The target was the cell division protein ZapB from Cytophagales: MVSEKQIVALVERFEHKLVSLTGLYTEAKKQIEQLERENDALQESLKEEQKLVIELRKKTTIPEKNTPNSKDSGIIVKDNPSDKDTNAELKQQLDEYIRELERCIAHLSSLS

The starting design was a 75-residue minibinder: SLSPSEREVIKGAIEDAKAQMAGYRALRRLIRKLKKAIEKAGFKEEASASQEIIEDLSELIDSLDKFKNKYEAML

The predicted pose of the binder on its target:
């Protein structure tokens, strides 16, 4: 039979773990945001490099009509809409869930 | 035999346990959603920590249910 003392001990251990978990989720969200910024910067750098390659080829190149290779110059860095939508949805879910967790922690703390 | 005031105290404790169980179940559902989302993003340590909390919540909910049933049996 579960006693009130056992319930209080479970609540105390749970509350400590919940605070730590909220911190872990917050750090995960920050890591996602940082990776998105780094990806955007790399995509911008790639786009600029591709422009330079095209300009250099125009100055020095004979047209390569006889080589039907895949298009080097056809690589346009574009945002993949599903990747951006998926990351934005994940960030929104984490942000919403972190706020809900913080509200629950505050509520539990006011009960003690 | 229980007095009328003792019955009201026990009924109050039952209602408090039900409310706490409902709150912990809602929280457990939220953490399950978070665990699923962060697993898809590759955050395995965070998912494992979430699973531990889900298990702790299940134990707490079960303990509250047993506590509530004890008081219901007194009525």
């Amino acid at each position: 039979m579960v006693s009130e003392k056992q319930i209080v001990a479970l609540v105390e251990r749970f509350e400590h773990k919940l605070v730590s978990l909220t911190g872990l989720y917050t750090e995960a969200k920050k890591q996602i945001e940082q990776l998105e910024r780094e990806n955007d910067a790399l995509q911008e750098s790639l786009k600029e490099e591709q422009k330079l390659v095209i300009e250099l080829r125009k100055k020095t190149t004979i047209p390569e009509k006889n080589t039907p290779n895949s298009k080097d110059s056809g690589i346009i860095v574009k945002d993949n809409p599903s990747d951006k939508d998926t990351n934005a949805e994940l960030k929104q879910q984490l942000d919403e869930y972190i706020r809900e967790l913080e509200r629950c922690i505050a509520h539990l703390s006011s009960l003690s | 035999s229980l007095s009328p005031s003792e019955r009201e105290v026990i009924k109050g404790a039952i209602e408090d346990a039900k409310a706490q169980m409902a709150g912990y179940r809602a929280l457990r559902r939220l953490i399950r959603k978070l665990k699923k989302a962060i697993e898809k993003a590759g955050f395995k340590e965070e998912a494992s920590a979430s699973q531990e909390i889900i298990e702790d919540l299940s134990e707490l909910i079960d303990s509250l249910d047993k506590f509530k049933n004890k008081y219901e049996a007194m009525l």

The site was a mostly helical surface formed by two stretches of ZapB, roughly M1 to I32 and L90 to L108. It offered aromatic side chains (F14, Y25, Y97), several leucines and the basic residues R13 and K17. The binder lay against it with helix 1, helix 2 and the loop between them. All structures and binding effects described here were computed rather than measured. Each mutant was compared with the parent sequence, meaning the best design up to that point, and only an improvement was carried forward.

D56E, in binder helix 2, left the modelled interaction about the same. Aspartate had formed a salt bridge with target K17, and the longer glutamate kept it while also resting against the lysine. Either acid apparently served.

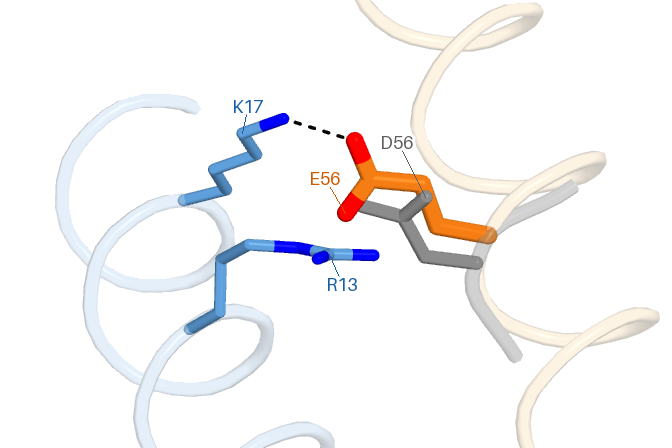
D56E near target R13 and K17, with the old side chain gray, the new one orange and target residues blue. Only one of the repeated predictions is pictured each time, with dashes for its possible hydrogen bonds; the description keeps to bonds found in a majority of the models.

F43R, in the binder's loop, was computed to be neutral. Phenylalanine had covered target A28, Q31 and I32. Arginine kept A28, gave up I32 and hydrogen-bonded to Q31, so a polar contact may have offset some lost packing.

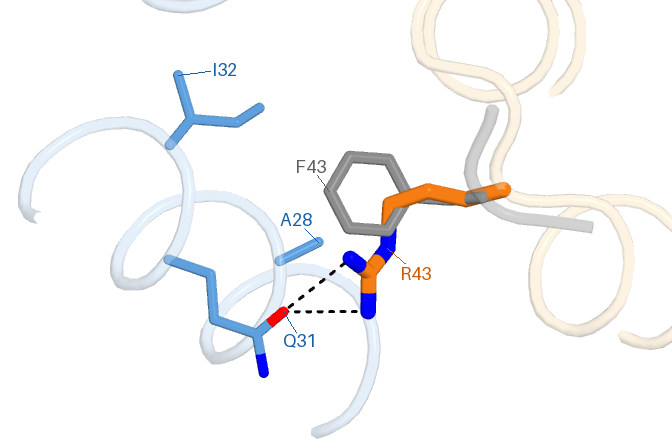
F43R beside target A28, Q31 and I32.

The helix 1 mutant K35R ranked level with the parent sequence. Lysine had only grazed target Y25 and arginine found no lasting partner, as suited a position contributing little to the interface.

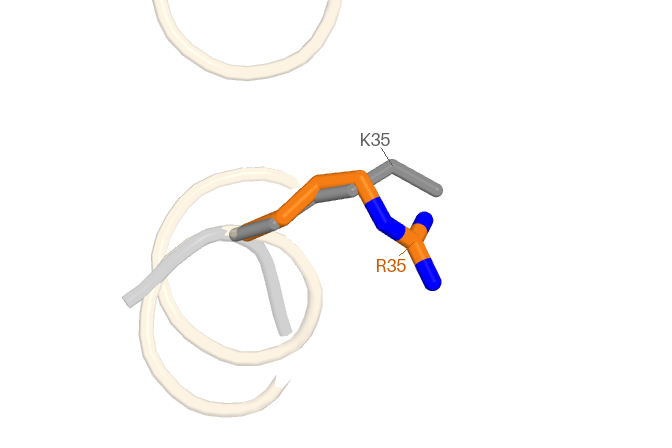
K35R, with no target residue close enough to be drawn.

With I31K, in helix 1, the modelled interaction became far weaker. Isoleucine had sat against target L21 and L101, and the mutant could not be placed reliably. The likely cause was the cost of taking a charged group out of water and putting it between leucines.

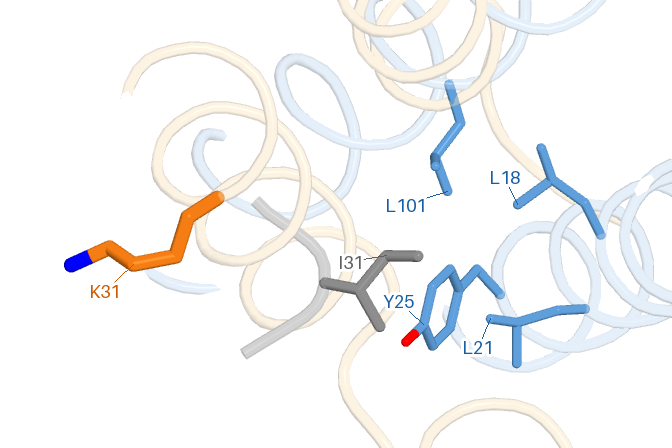
I31K laid onto the earlier design's pose, among target L18, L21, Y25 and L101.

The loop substitution F43K was computed to be strongly unfavorable. No dependable binding geometry replaced the one in which phenylalanine met target A28, Q31 and I32. Charge alone could not explain this, since arginine had been tolerated. Perhaps its flat guanidinium group stood in for a ring better than lysine's amine did.

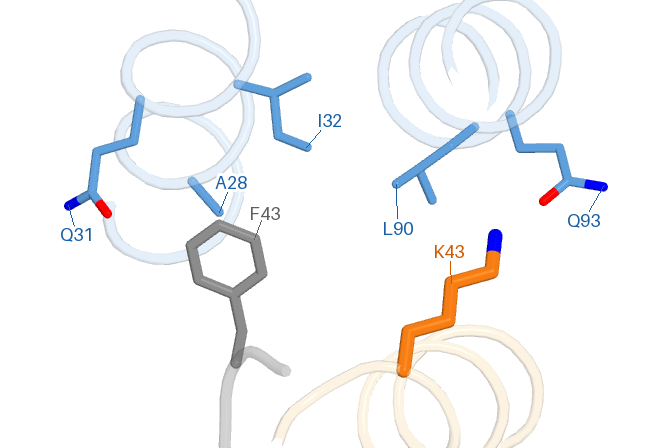
F43K laid onto the earlier design's pose, with target A28, Q31, I32, L90 and Q93.

A mutant combining K33W in helix 1 with I53Y and F67W in helix 2 ranked worse. Binder K33 had touched target Y97, I53 had lain against target F14, K17 and L21, and F67 against target E4 and I7. The larger side chains may have crowded the interface, but the mutant's placement was uncertain and no single substitution could be blamed.

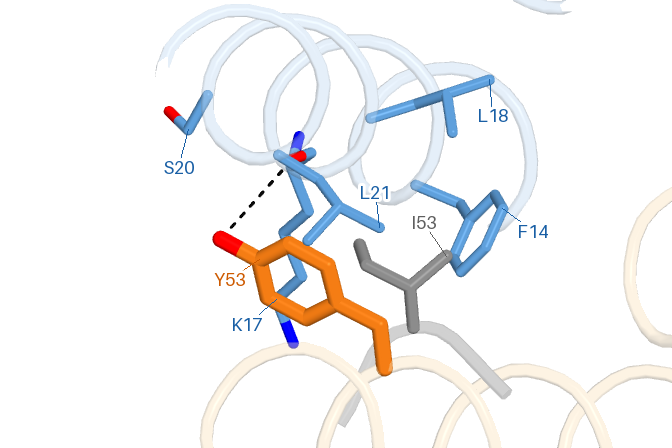
I53Y among target F14, K17, L18, S20 and L21.

Y24M, in helix 1, was expected to hurt. Tyrosine had spanned target F14 and L108, one from each stretch of the site. The mutant gave no trustworthy arrangement, suggesting that flexible methionine replaced the ring poorly in this background.

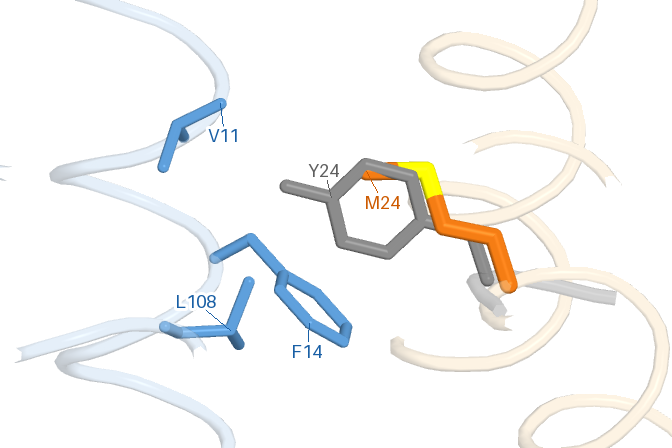
Y24M near target V11, F14 and L108.

I31R ranked far worse than the parent sequence. As with lysine, packing against target L21 and L101 gave way to an unresolved binding mode, supporting the inference that these leucines disfavored a positively charged neighbor.

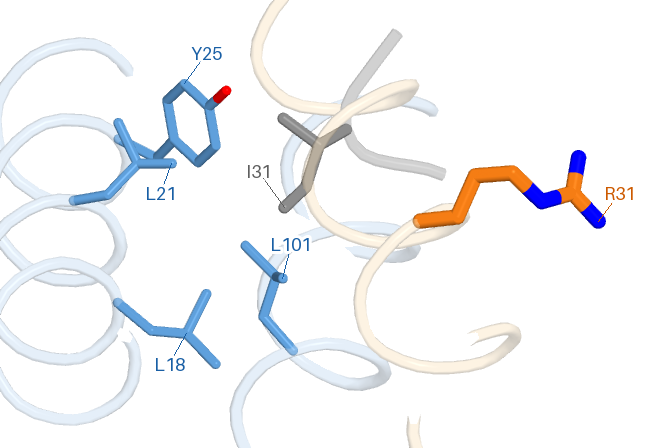
I31R laid onto the earlier design's pose, with target L18, L21, Y25 and L101.

S50I, in helix 2, weakened the modelled interaction. Serine had hydrogen-bonded to target Y25, which an isoleucine side chain cannot do. Either the missing hydroxyl or the added bulk might have mattered, but the predicted complex was too uncertain to distinguish them.

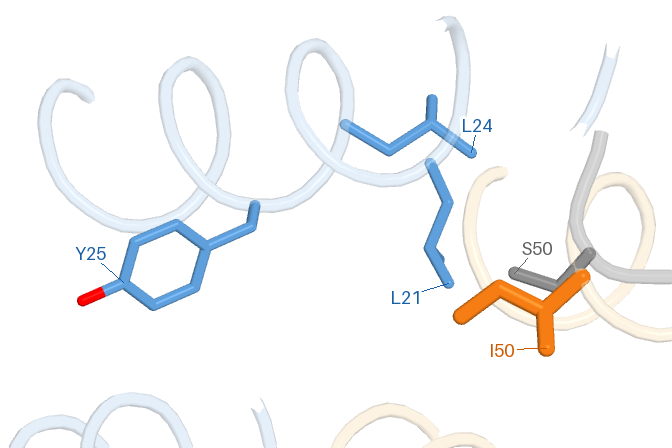
S50I beside target L21, L24 and Y25.

L57A, in helix 2, was computed to be favorable and entered the parent sequence. Alanine still touched target F14, as leucine had. Binder L27 and I53 now reached target L18 and binder D56 met F14, although binder S63 loosened from target V2. Trimming the side chain plausibly let its neighbors settle closer around the target's ring.

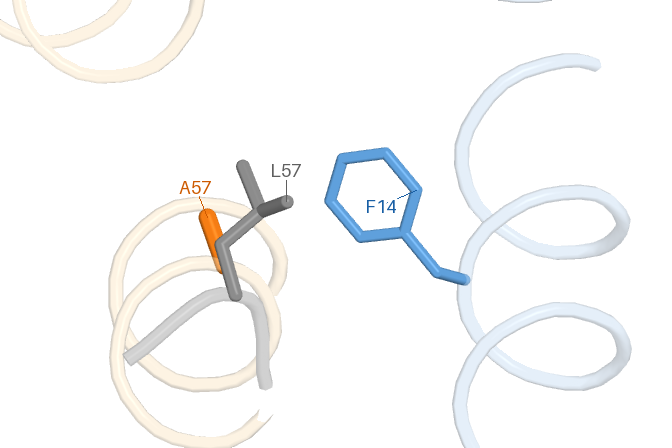
L57A against target F14.

Together, Y24M and K33N in helix 1 and S63A in helix 2 made little difference to the ranking. Methionine kept target F14 but lost L108, and binder L27 lost target L18. Positions 33 and 63 only skimmed the target before and after. Y24M had ranked worse alone in the earlier background, and the contacts did not explain the difference.

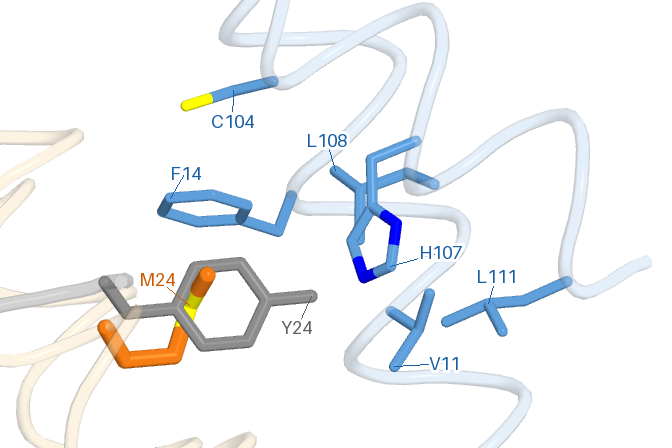
Y24M with target V11, F14, C104, H107, L108 and L111.

K70Q, late in helix 2, strengthened the modelled interaction and was kept. Lysine had no persistent contact in the parent sequence, whereas glutamine lay against target M1 and hydrogen-bonded to the backbone of V2. Binder F67 also gained target S3. A neutral amide probably suited this end of ZapB because loops leave backbone groups available for pairing.

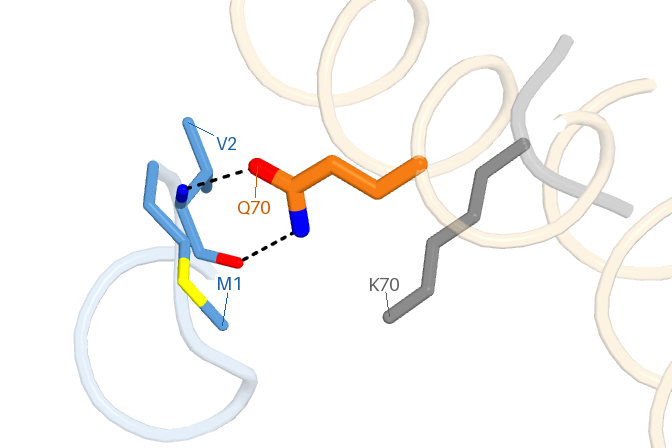
K70Q beside target M1 and V2.

I31F was computed to be unfavorable. Isoleucine had packed against target L101 in this background, and phenylalanine added L18, L21 and Y25, but binder L34 lost target L94. The ring may have won its contacts by disturbing its neighbors.

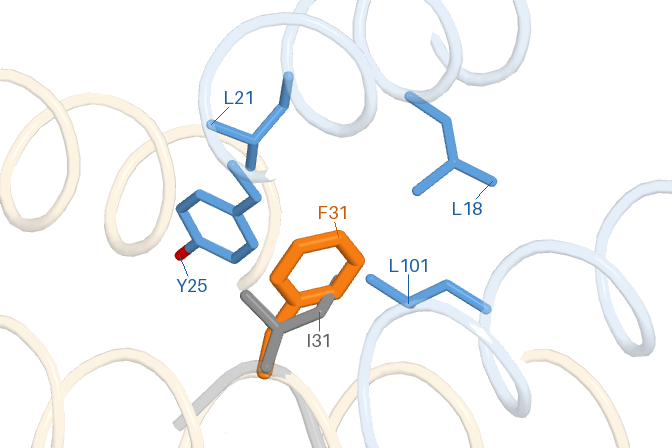
I31F among target L18, L21, Y25 and L101.

The helix 2 substitution I53L was expected neither to help nor to hurt. Both isomers contacted target F14, K17, L18 and L21, so the position of the branch seemed unimportant at this size.

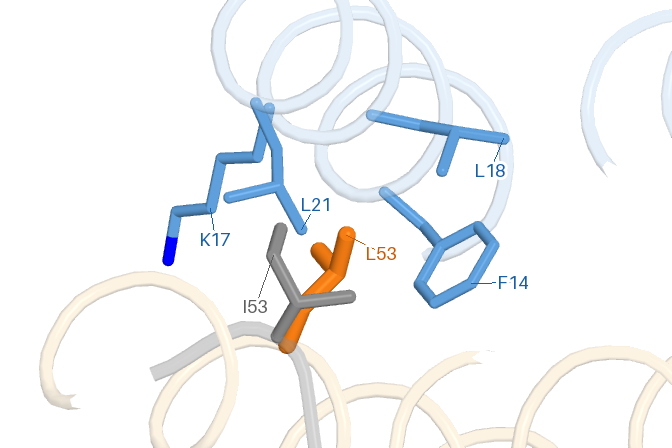
I53L with target F14, K17, L18 and L21.

The helix 1 mutant L34M ranked better and became the parent sequence. Leucine had touched target Y25, L94 and Y97. Methionine kept both tyrosines and exchanged L94 for L101, while its backbone hydrogen-bonded to Y25. An unbranched, flexible chain may have fitted more easily between the rings.

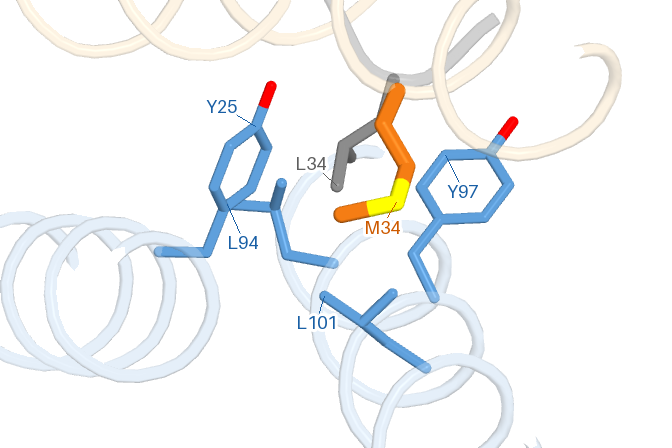
L34M among target Y25, L94, Y97 and L101.

Made again, now beside binder M34, I31F weakened the modelled interaction. Isoleucine had only brushed target L18, L21 and L101, while phenylalanine packed against these and Y25. Binder E52 lost a salt bridge to target K17, but other contacts formed, including a bridge from binder D56 to target R13. These changes did not readily account for the result.

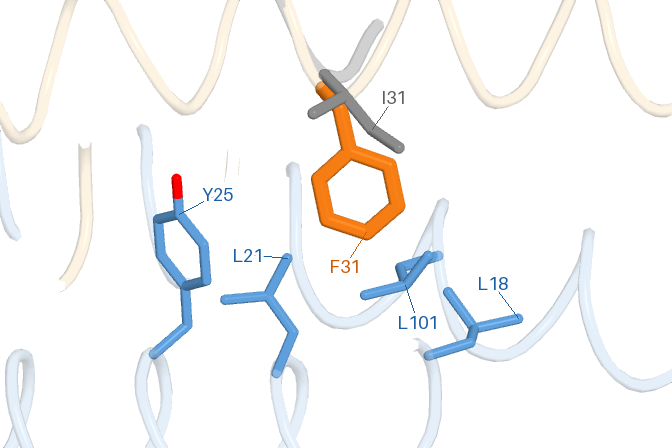
I31F near target L18, L21, Y25 and L101.

The helix 1 combination L27M, I31F and I38D was computed to be favorable, and all three were retained. Binder M27 kept target F14 and C104 but released L18, which binder F31 contacted along with L21 and L101. Binder I38 had touched target Y25 and L94, whereas aspartate stayed on Y25 and hydrogen-bonded to it. Binder F43 gained target L90 and L94, binder A37 replaced L30 and K33 on target Y97, and binder M34 lost its backbone hydrogen bond. The accompanying substitutions may have accommodated a ring that had twice ranked worse alone, but none could be credited separately.

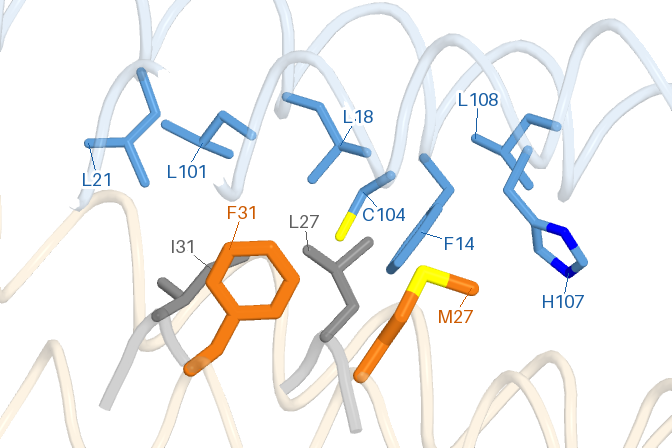
L27M and I31F with target F14, L18, L21, L101, C104, H107 and L108.

E45Q, in helix 2, left the ranking essentially unchanged. Glutamine rested on target L24, which glutamate had scarcely reached, but this contact apparently added little.

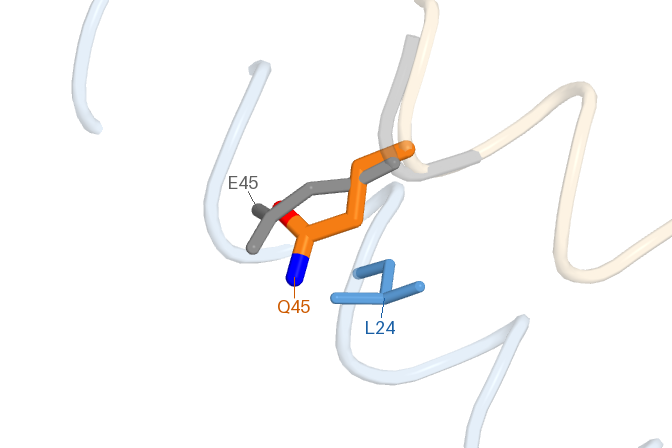
E45Q beside target L24.

The best design carried L27M, I31F, L34M, I38D, L57A and K70Q. It ranked far better than the start and had a confidently predicted interface. Its sequence was: SLSPSEREVIKGAIEDAKAQMAGYRAMRRLFRKMKKADEKAGFKEEASASQEIIEDASELIDSLDKFKNQYEAML

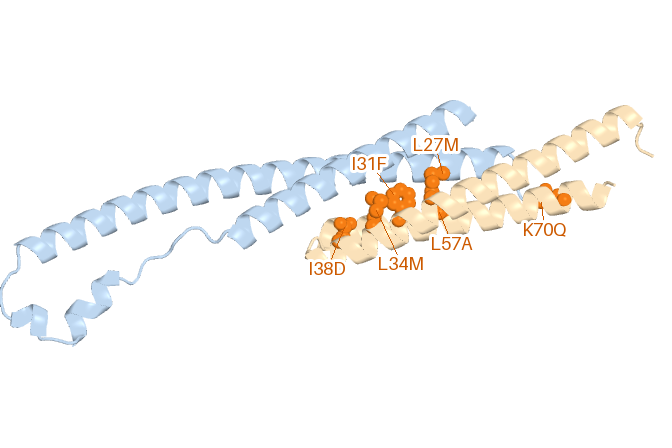
The final complex, with the target pale blue, the binder pale orange and side chains that differ from the start as orange spheres.

Overall, the predictions favored a nonpolar binder face over target F14, L18, L21, Y97 and L101, with side chains sized to fit together. In binder helix 1, this meant tyrosine at 24, methionine at 34 and a hydrophobic residue at 31, where phenylalanine was favored only alongside M27 and D38. In helix 2, it meant isoleucine or leucine at 53 and a small alanine at 57, opposite target F14. Binder L60, L64 and F67 continued the packing toward the target's N-terminus, while loop position 43 accepted phenylalanine or, in the starting background, arginine.

Polar binder residues were favored where they had definite partners: an acid at 56 for target R13 and K17, and glutamine at 70 for the backbone of target V2. The predictions argued most strongly against lysine or arginine at 31 and lysine at 43. They also disfavored isoleucine in place of serine at 50, and the simultaneous introduction of larger aromatics at 33, 53 and 67.